User: The target is a SiaC family regulatory phosphoprotein domain-containing protein from Marinoscillum, possibly just one domain of it: MTVNQHSSRPYNLDSLSLMVSHFGTRVIEPTPKTPFVCYDEFNQVLMVKGNSTNPDMQKFYHEILTDVKANLEETDQLTVSFYFQNINTSTAKVLFDFFKYLRSMRAVGKRIHVIWSAEADNEMMETGRDFAEIYDMDFHYLAA

The starting binder is a nanobody: EVQLVESGGGLVQAGGSLRLSCVASGIIYGNFFMAWYRQPPGNERDWVATIAFNGTRTADSVKGRFTVSRDNAKNTLYLQMNSLEPEDTATYYCWDLFLDIWGQGTLVTVSS

Here is the predicted structure of the unmutated complex.
Amino acid sequence: MTVNQHSSRPYNLDSLSLMVSHFGTRVIEPTPKTPFVCYDEFNQVLMVKGNSTNPDMQKFYHEILTDVKANLEETDQLTVSFYFQNINTSTAKVLFDFFKYLRSMRAVGKRIHVIWSAEADNEMMETGRDFAEIYDMDFHYLAA
Amino acid sequence: EVQLVESGGGLVQAGGSLRLSCVASGIIYGNFFMAWYRQPPGNERDWVATIAFNGTRTADSVKGRFTVSRDNAKNTLYLQMNSLEPEDTATYYCWDLFLDIWGQGTLVTVSS
């Protein structure tokens, strides 16, 4: 049977970004080189999915992460969920700085949950484990 | 590997009720965006309902009869189906929008 629909979307399905925007959360739509980003301030959830390979990803993430950090300083927890297809050196630098920040927030008593998802047999899973080890953080790993 | 498993389907008479469950292995607290879809025999999958952190949305065709909910402690998504009609006959699937993974489905047959 070649009609396995696991990788295809049902008829009339809205895009991930459009479906999510119906709930009033802040959404950045994906492009071929920049990821989908969703930040829910009320529930303190940040979600990032896709390619993160534009030359200046520091600029891409600056405003959303500034808001995430400001809000975390006034709350007691944050959940961050990453599902990258590819990242470049620019993104890696952003992630190093962000995880360093999250570690410092954990040290002052904030509850930080990091979920790292990757497709089976994808090198991105090892990348997540490397970040977790470098910053002595416990990630929750999901093989999708 | 994350898996979604639906259950609770079966044969029910028109006017009856069923509750479907979708259990997610390996997903932690606060599954972010989950949905129910259904595929009537010989037709395309149709959106039924979506649940997020801060609310739910339900298709007009089932509004007032179906309610989506979840139990984060059990990593379980629910679809409560009331006042079932023969037109509700379909295979019902749960879908994690973020991970883009589907369950195998559970068959609901509503007889007159």

Where does it sit?

Expert: It covers a target helix carrying Leu16, Met19, Val20 and Phe23, and neighbouring strands carrying Val45, Met47, Lys49, Ser81, Tyr83 and Leu142. Numbering is sequential along each chain, with no antibody scheme. All structures and outcomes here are computed predictions, with no binding measurements behind them.

User: Take the starting binder as the incumbent, the best design so far. What happens with alanine 52 to phenylalanine and leucine 99 to phenylalanine?

Expert: Predicted binding is much weaker. Originally, Ala52 in CDR2 touches target Phe23, and Leu99 in CDR3 meets target Tyr83 and Ala144. The variant has no reliable placement, so contacts cannot explain the loss.

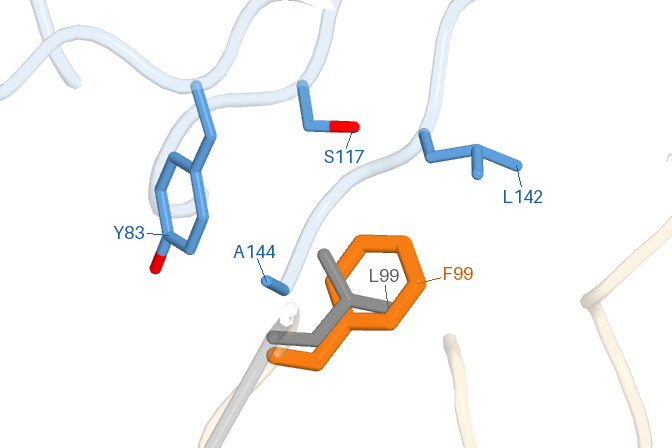
Leucine 99 to phenylalanine near target Tyr83 and Ala144, with the old side chain gray, the new one orange and target residues blue. Only one of the repeated predictions is pictured each time, with dashes for its possible hydrogen bonds; some don't hold up in repeat predictions, and the text doesn't count them.

User: And phenylalanine 33 to tryptophan with threonine 50 to lysine?

Expert: This is expected to be a far weaker binder. Phe33 in CDR1 lies against target Val20, Cys38 and Met47, and Thr50 in CDR2 against target Met19 and Phe23. Extra bulk or charge may suit these greasy surroundings poorly, but the variant's pose is too uncertain to tell.

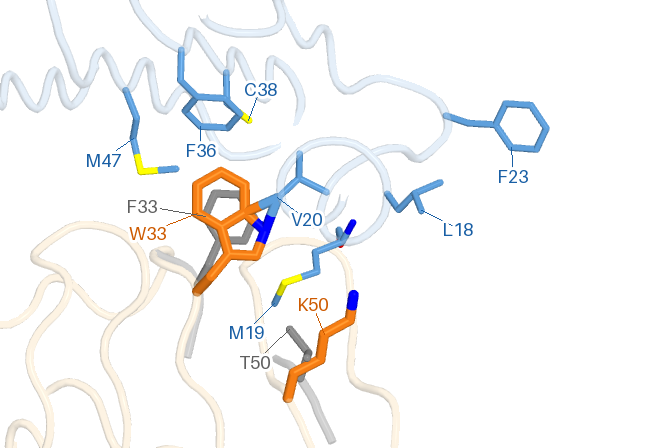
Phenylalanine 33 to tryptophan and threonine 50 to lysine near target Met19, Val20, Phe23 and Met47.

User: What about phenylalanine 33 to glutamate with leucine 99 to tyrosine?

Expert: The predicted effect is strongly negative, again without a dependable pose. Burying glutamate against target Val20 and Met47 would probably be costly, though the tyrosine could also contribute.

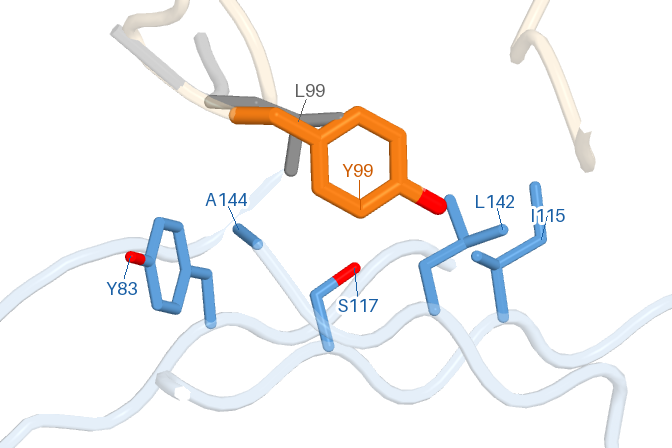
Leucine 99 to tyrosine near target Tyr83 and Ala144, with the variant laid onto the earlier pose.

User: Glycine 55 to arginine?

Expert: It is a better predicted binder and becomes the incumbent. Gly55 in CDR2 only grazes target Phe23, whereas arginine rests against it, plausibly because its long chain and flat charged tip suit an aromatic ring. Binder Phe33 also gains target Leu16 and Phe36, although binder Asn54 loses its hydrogen bond to the Phe23 backbone.

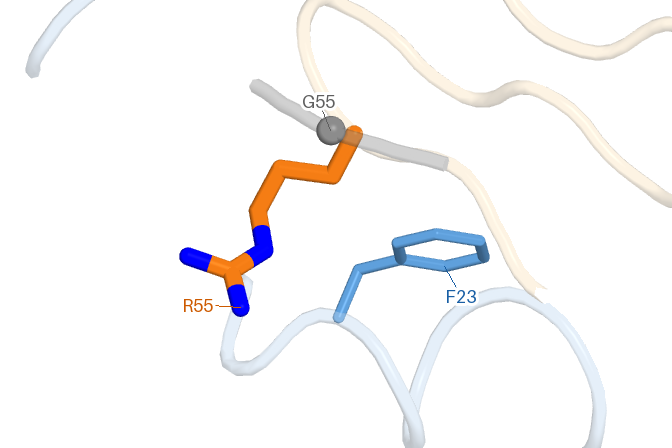
Glycine 55 to arginine beside target Phe23.

User: Phenylalanine 33 to valine with arginine 55 to aspartate?

Expert: The pair is predicted to destabilize the complex greatly. Valine hardly reaches target Leu16 and Val20, and gives up target Phe36 and Met47. Aspartate still contacts target Phe23, but binder Thr50 no longer does. Either lost hydrophobic contact or the reversed charge could be responsible.

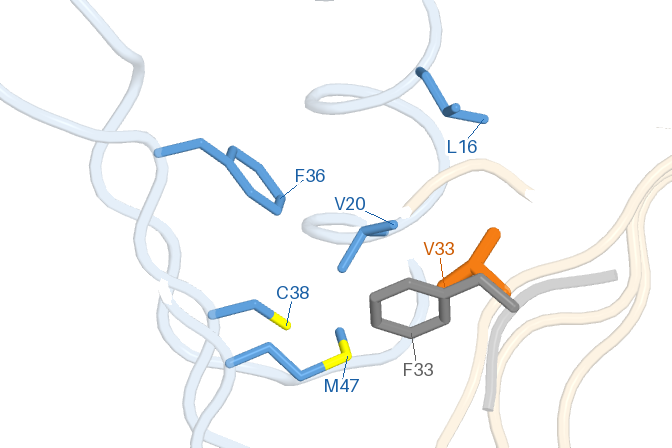
Phenylalanine 33 to valine near target Leu16, Val20, Phe36 and Met47.

User: Phenylalanine 53 to leucine with arginine 57 to leucine?

Expert: Predicted binding is weaker. The binder shifts, and in CDR2, Leu53 keeps target Thr25 and Asp40 and gains Val20, but loses the ring's contacts with Cys38, Asn43, Val45 and Met47. Position 57 trades target His22 and Phe23 for Tyr11 and Met19. The new contacts apparently fail to compensate.

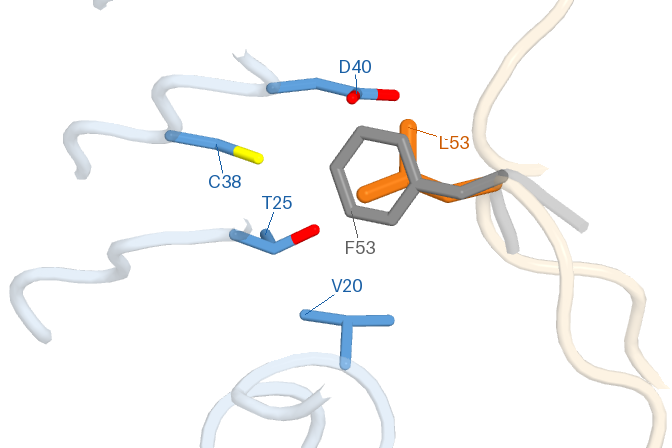
Phenylalanine 53 to leucine near target Val20, Thr25, Cys38 and Asp40, with the old binder laid onto the new pose.

User: Phenylalanine 33 to proline with alanine 52 to phenylalanine?

Expert: Together they are predicted to stabilize the complex, and both carry forward. As the pose adjusts, Pro33 retains target Val20 and Met47 but leaves Leu16 and Phe36. Position 52, which touched only target Phe23, now also reaches Val20, Thr25, Cys38 and Met47. The new ring may use room vacated by the old one, though neither edit can be credited alone.

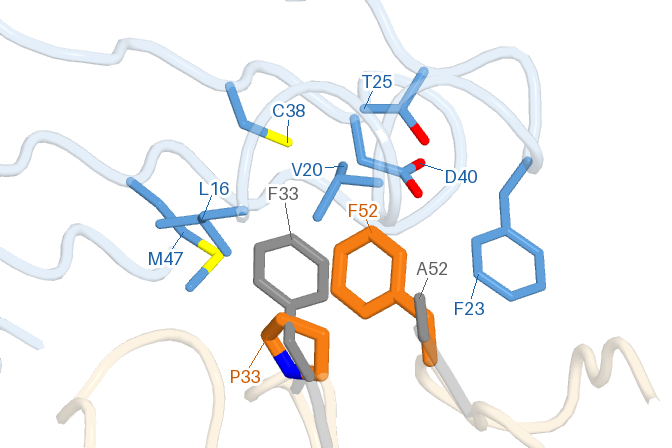
Phenylalanine 33 to proline and alanine 52 to phenylalanine near target Val20, Phe23, Thr25 and Met47.

User: Glycine 30 to isoleucine with asparagine 31 to phenylalanine?

Expert: This variant is expected to be a stronger binder and takes over as incumbent. In CDR1, position 30 makes no consistent target contact either way. Asn31 touched only target Val45, while Phe31 extends across Met47, Thr79 and Ser81 too, a broad ring suiting the strand surface. Binder Tyr29 gains target Leu142, and binder Leu97 a backbone hydrogen bond to target Lys49. The ring is the visible explanation, but isoleucine might help shape the loop.

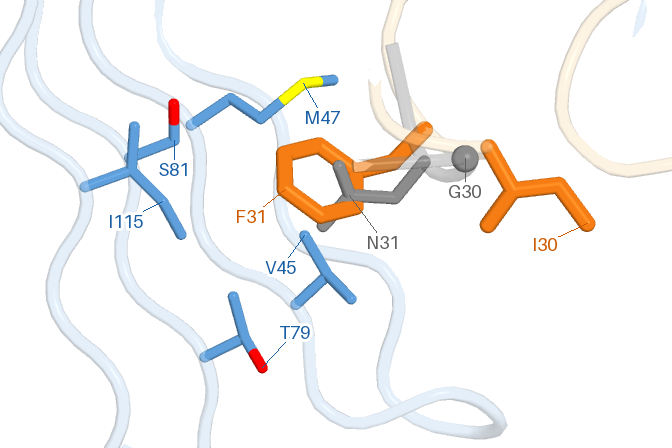
Asparagine 31 to phenylalanine and glycine 30 to isoleucine near target Val45, Met47, Thr79 and Ser81.

User: Phenylalanine 32 to tyrosine with phenylalanine 98 to leucine?

Expert: It is a much poorer predicted binder. Position 32 in CDR1 keeps target Leu142. In CDR3, Leu98 preserves the backbone hydrogen bond to target Lys49 but loses the ring's packing against Met47, Lys49, Ser81 and Tyr83. That looks the likelier cause, although this pair cannot establish it.

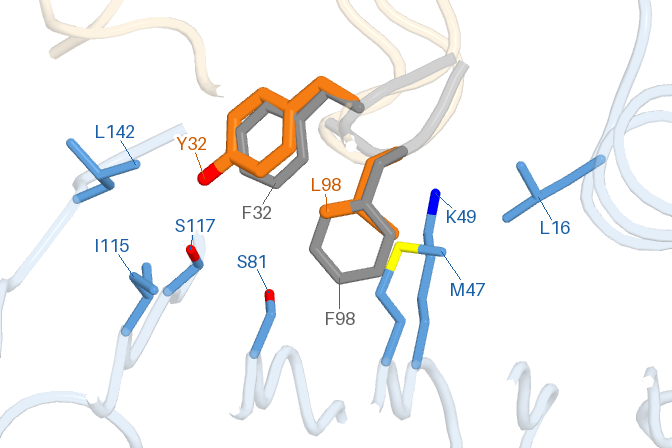
Phenylalanine 98 to leucine and phenylalanine 32 to tyrosine near target Met47, Lys49, Ser81 and Leu142.

User: Leucine 99 to lysine?

Expert: The predicted effect is large and negative. Leucine lies against target Leu142 and Ala144, while lysine keeps only Leu142. The binder moves, and its Phe31 loses target Met47 and Ser81. This nonpolar patch seems to prefer a compact aliphatic side chain.

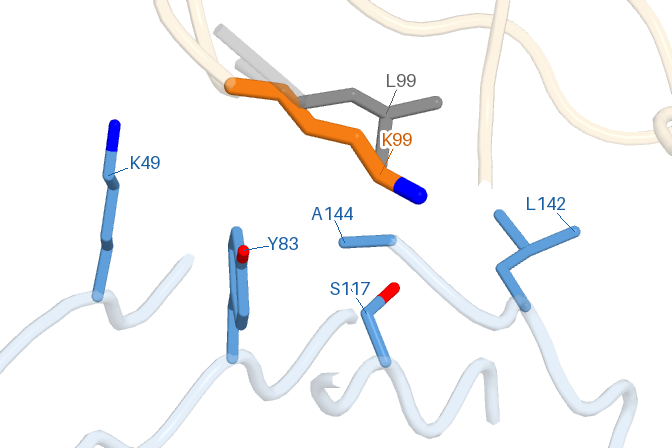
Leucine 99 to lysine near target Leu142 and Ala144.

User: Phenylalanine 32 to tryptophan?

Expert: Predicted binding is weaker. Tryptophan keeps target Leu142 and adds a hydrogen bond to target Ser81, but binder Leu99 loses Leu142. The larger ring may crowd its neighbour, and the added bond does not appear to make up for it.

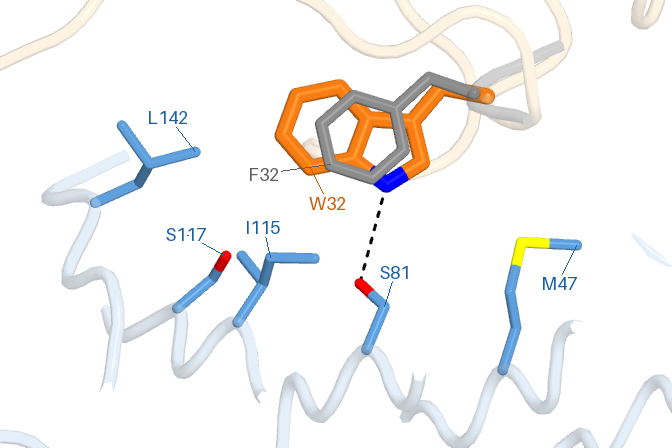
Phenylalanine 32 to tryptophan near target Ser81 and Leu142.

User: Threonine 56 to serine with leucine 97 to asparagine?

Expert: This is expected to be a much weaker binder. The contacts do not explain it: position 56 in CDR2 still just brushes target Phe23, and position 97 in CDR3 retains target Leu16, Met19 and the bond to Lys49. Possibly a polar amide pays a price for shedding water against those hydrophobic side chains.

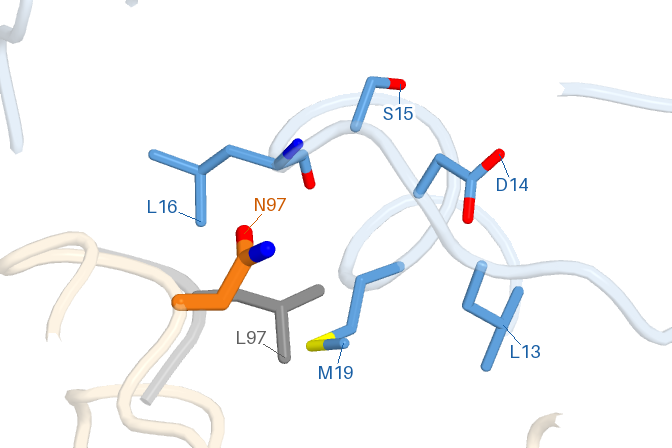
Leucine 97 to asparagine near target Leu16 and Met19.

User: Phenylalanine 52 to glycine with arginine 57 to lysine?

Expert: These edits are predicted to destabilize the complex severely. Position 52 gives up target Val20, Phe23, Thr25 and Met47, and position 57 gives up His22 and Phe23. In the shifted pose, each merely skims target Met19, suggesting that CDR2 has lost much of its hold on the helix.

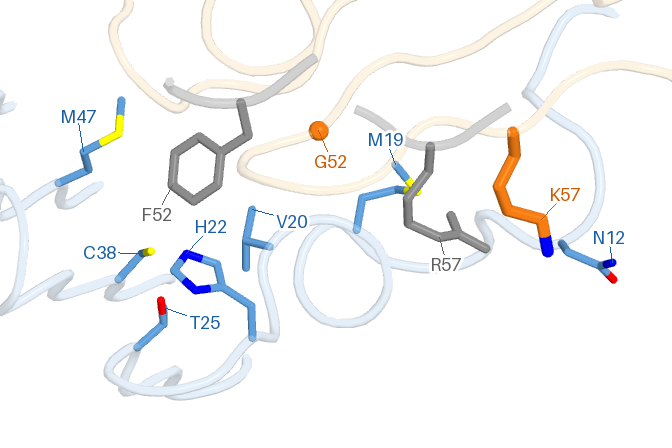
Phenylalanine 52 to glycine and arginine 57 to lysine near target Met19, Val20, His22 and Met47.

User: Tyrosine 29 to phenylalanine with phenylalanine 52 to alanine?

Expert: The variant is a poorer predicted binder. Tyr29 in CDR1 touches target Ile115 and Leu142, but Phe29 has no stable contact. Ala52 keeps only target Phe23, losing Val20, Thr25 and Met47. Both positions shed packing, so their effects cannot be separated.

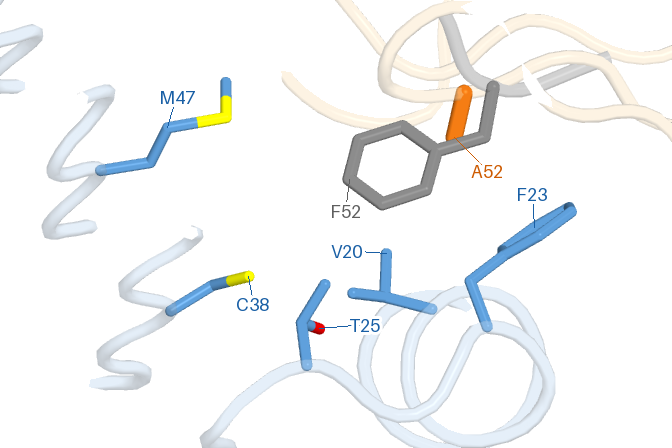
Phenylalanine 52 to alanine near target Val20, Phe23, Thr25 and Met47.

User: Phenylalanine 31 to serine with proline 33 to phenylalanine?

Expert: Predicted binding is far weaker. Serine loses the ring's contacts with target Val45, Met47, Thr79 and Ser81. Phe33 keeps target Leu16 and Val20 and adds Met19. The uncovered strands may be the cause, or binder Phe33 and Phe52 may compete for room.

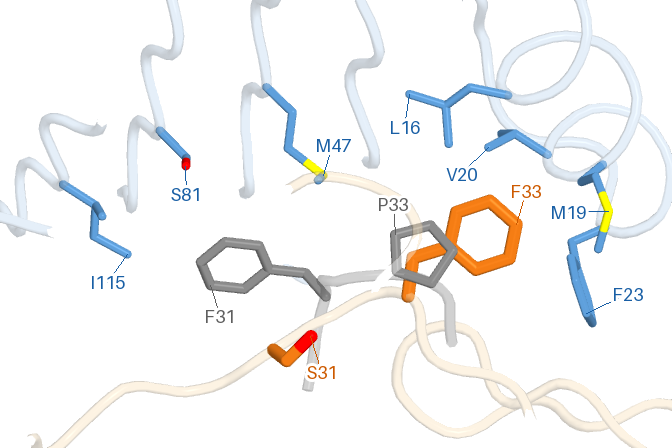
Proline 33 to phenylalanine and phenylalanine 31 to serine near target Leu16, Val20, Met47 and Ser81.

User: Arginine 57 to valine with phenylalanine 98 to isoleucine?

Expert: The predicted effect is sharply negative. The pose changes, and Val57 leaves target His22 and Phe23 for a faint touch on Val3. Ile98 keeps target Met47 and the bond to Lys49 but misses Ser81 and Tyr83. Both replacements may simply lack reach.

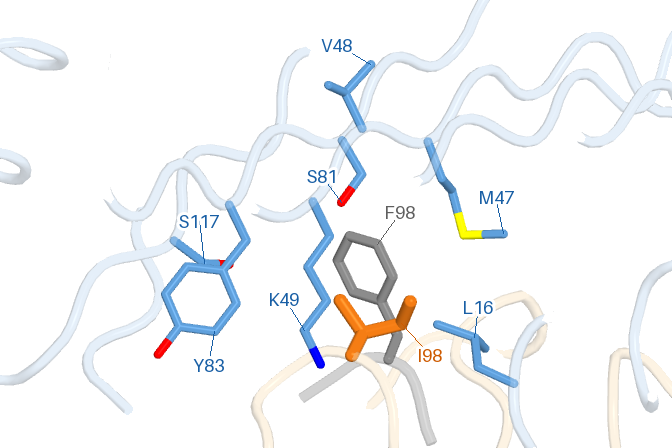
Phenylalanine 98 to isoleucine near target Met47, Lys49, Ser81 and Tyr83.

User: And phenylalanine 98 to leucine by itself?

Expert: It is expected to be a far weaker binder. Leucine still touches and hydrogen bonds to target Lys49, but loses Met47, Ser81 and Tyr83. This edit alone suffices for a large loss, suggesting that the ring's broad face matters beyond being hydrophobic.

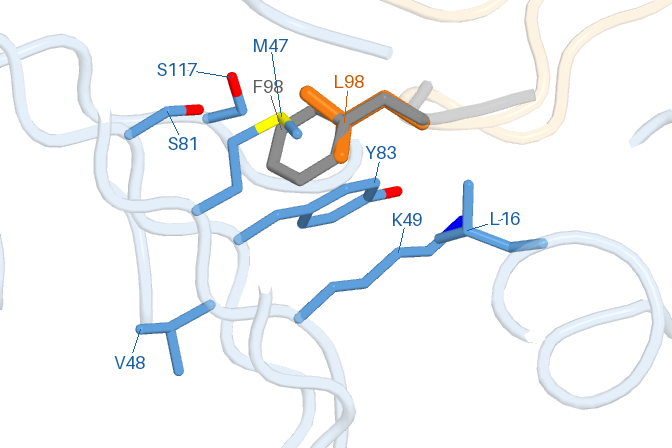
Phenylalanine 98 to leucine near target Met47, Lys49, Ser81 and Tyr83.

User: Which design is best overall?

Expert: The incumbent, which carries glycine 30 to isoleucine, asparagine 31 to phenylalanine, phenylalanine 33 to proline, alanine 52 to phenylalanine and glycine 55 to arginine. Its predicted binding is much stronger than the starting design's, and its interface is modelled with confidence.

Its sequence is: EVQLVESGGGLVQAGGSLRLSCVASGIIYIFFPMAWYRQPPGNERDWVATIFFNRTRTADSVKGRFTVSRDNAKNTLYLQMNSLEPEDTATYYCWDLFLDIWGQGTLVTVSS

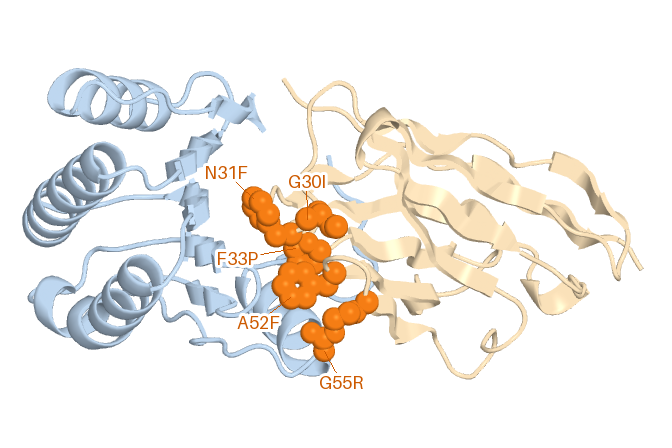
The final complex, with the target pale blue, the binder pale orange and side chains that differ from the start as orange spheres.

User: What does this target want from a binder?

Expert: The predictions favor broad hydrophobic coverage of both helix and strands. Single edits give the firmest guidance: binder Phe98 across target Met47, Lys49, Ser81 and Tyr83, binder Leu99 and Phe32 beside target Leu142, and binder Arg55 against target Phe23. They argue against leucine at 98, lysine at 99 and tryptophan at 32.

Paired edits give softer support for binder Phe31 over target Val45 and Met47, binder Phe52 with a compact Pro33 around target Val20, binder Leu97 against target Leu16 and Met19, and binder Arg57 by target His22 and Phe23. The predictions generally disfavor shrinking the rings at binder positions 31, 52, 53 and 98, or putting charged or polar side chains on the nonpolar patches under 33, 97 and 99.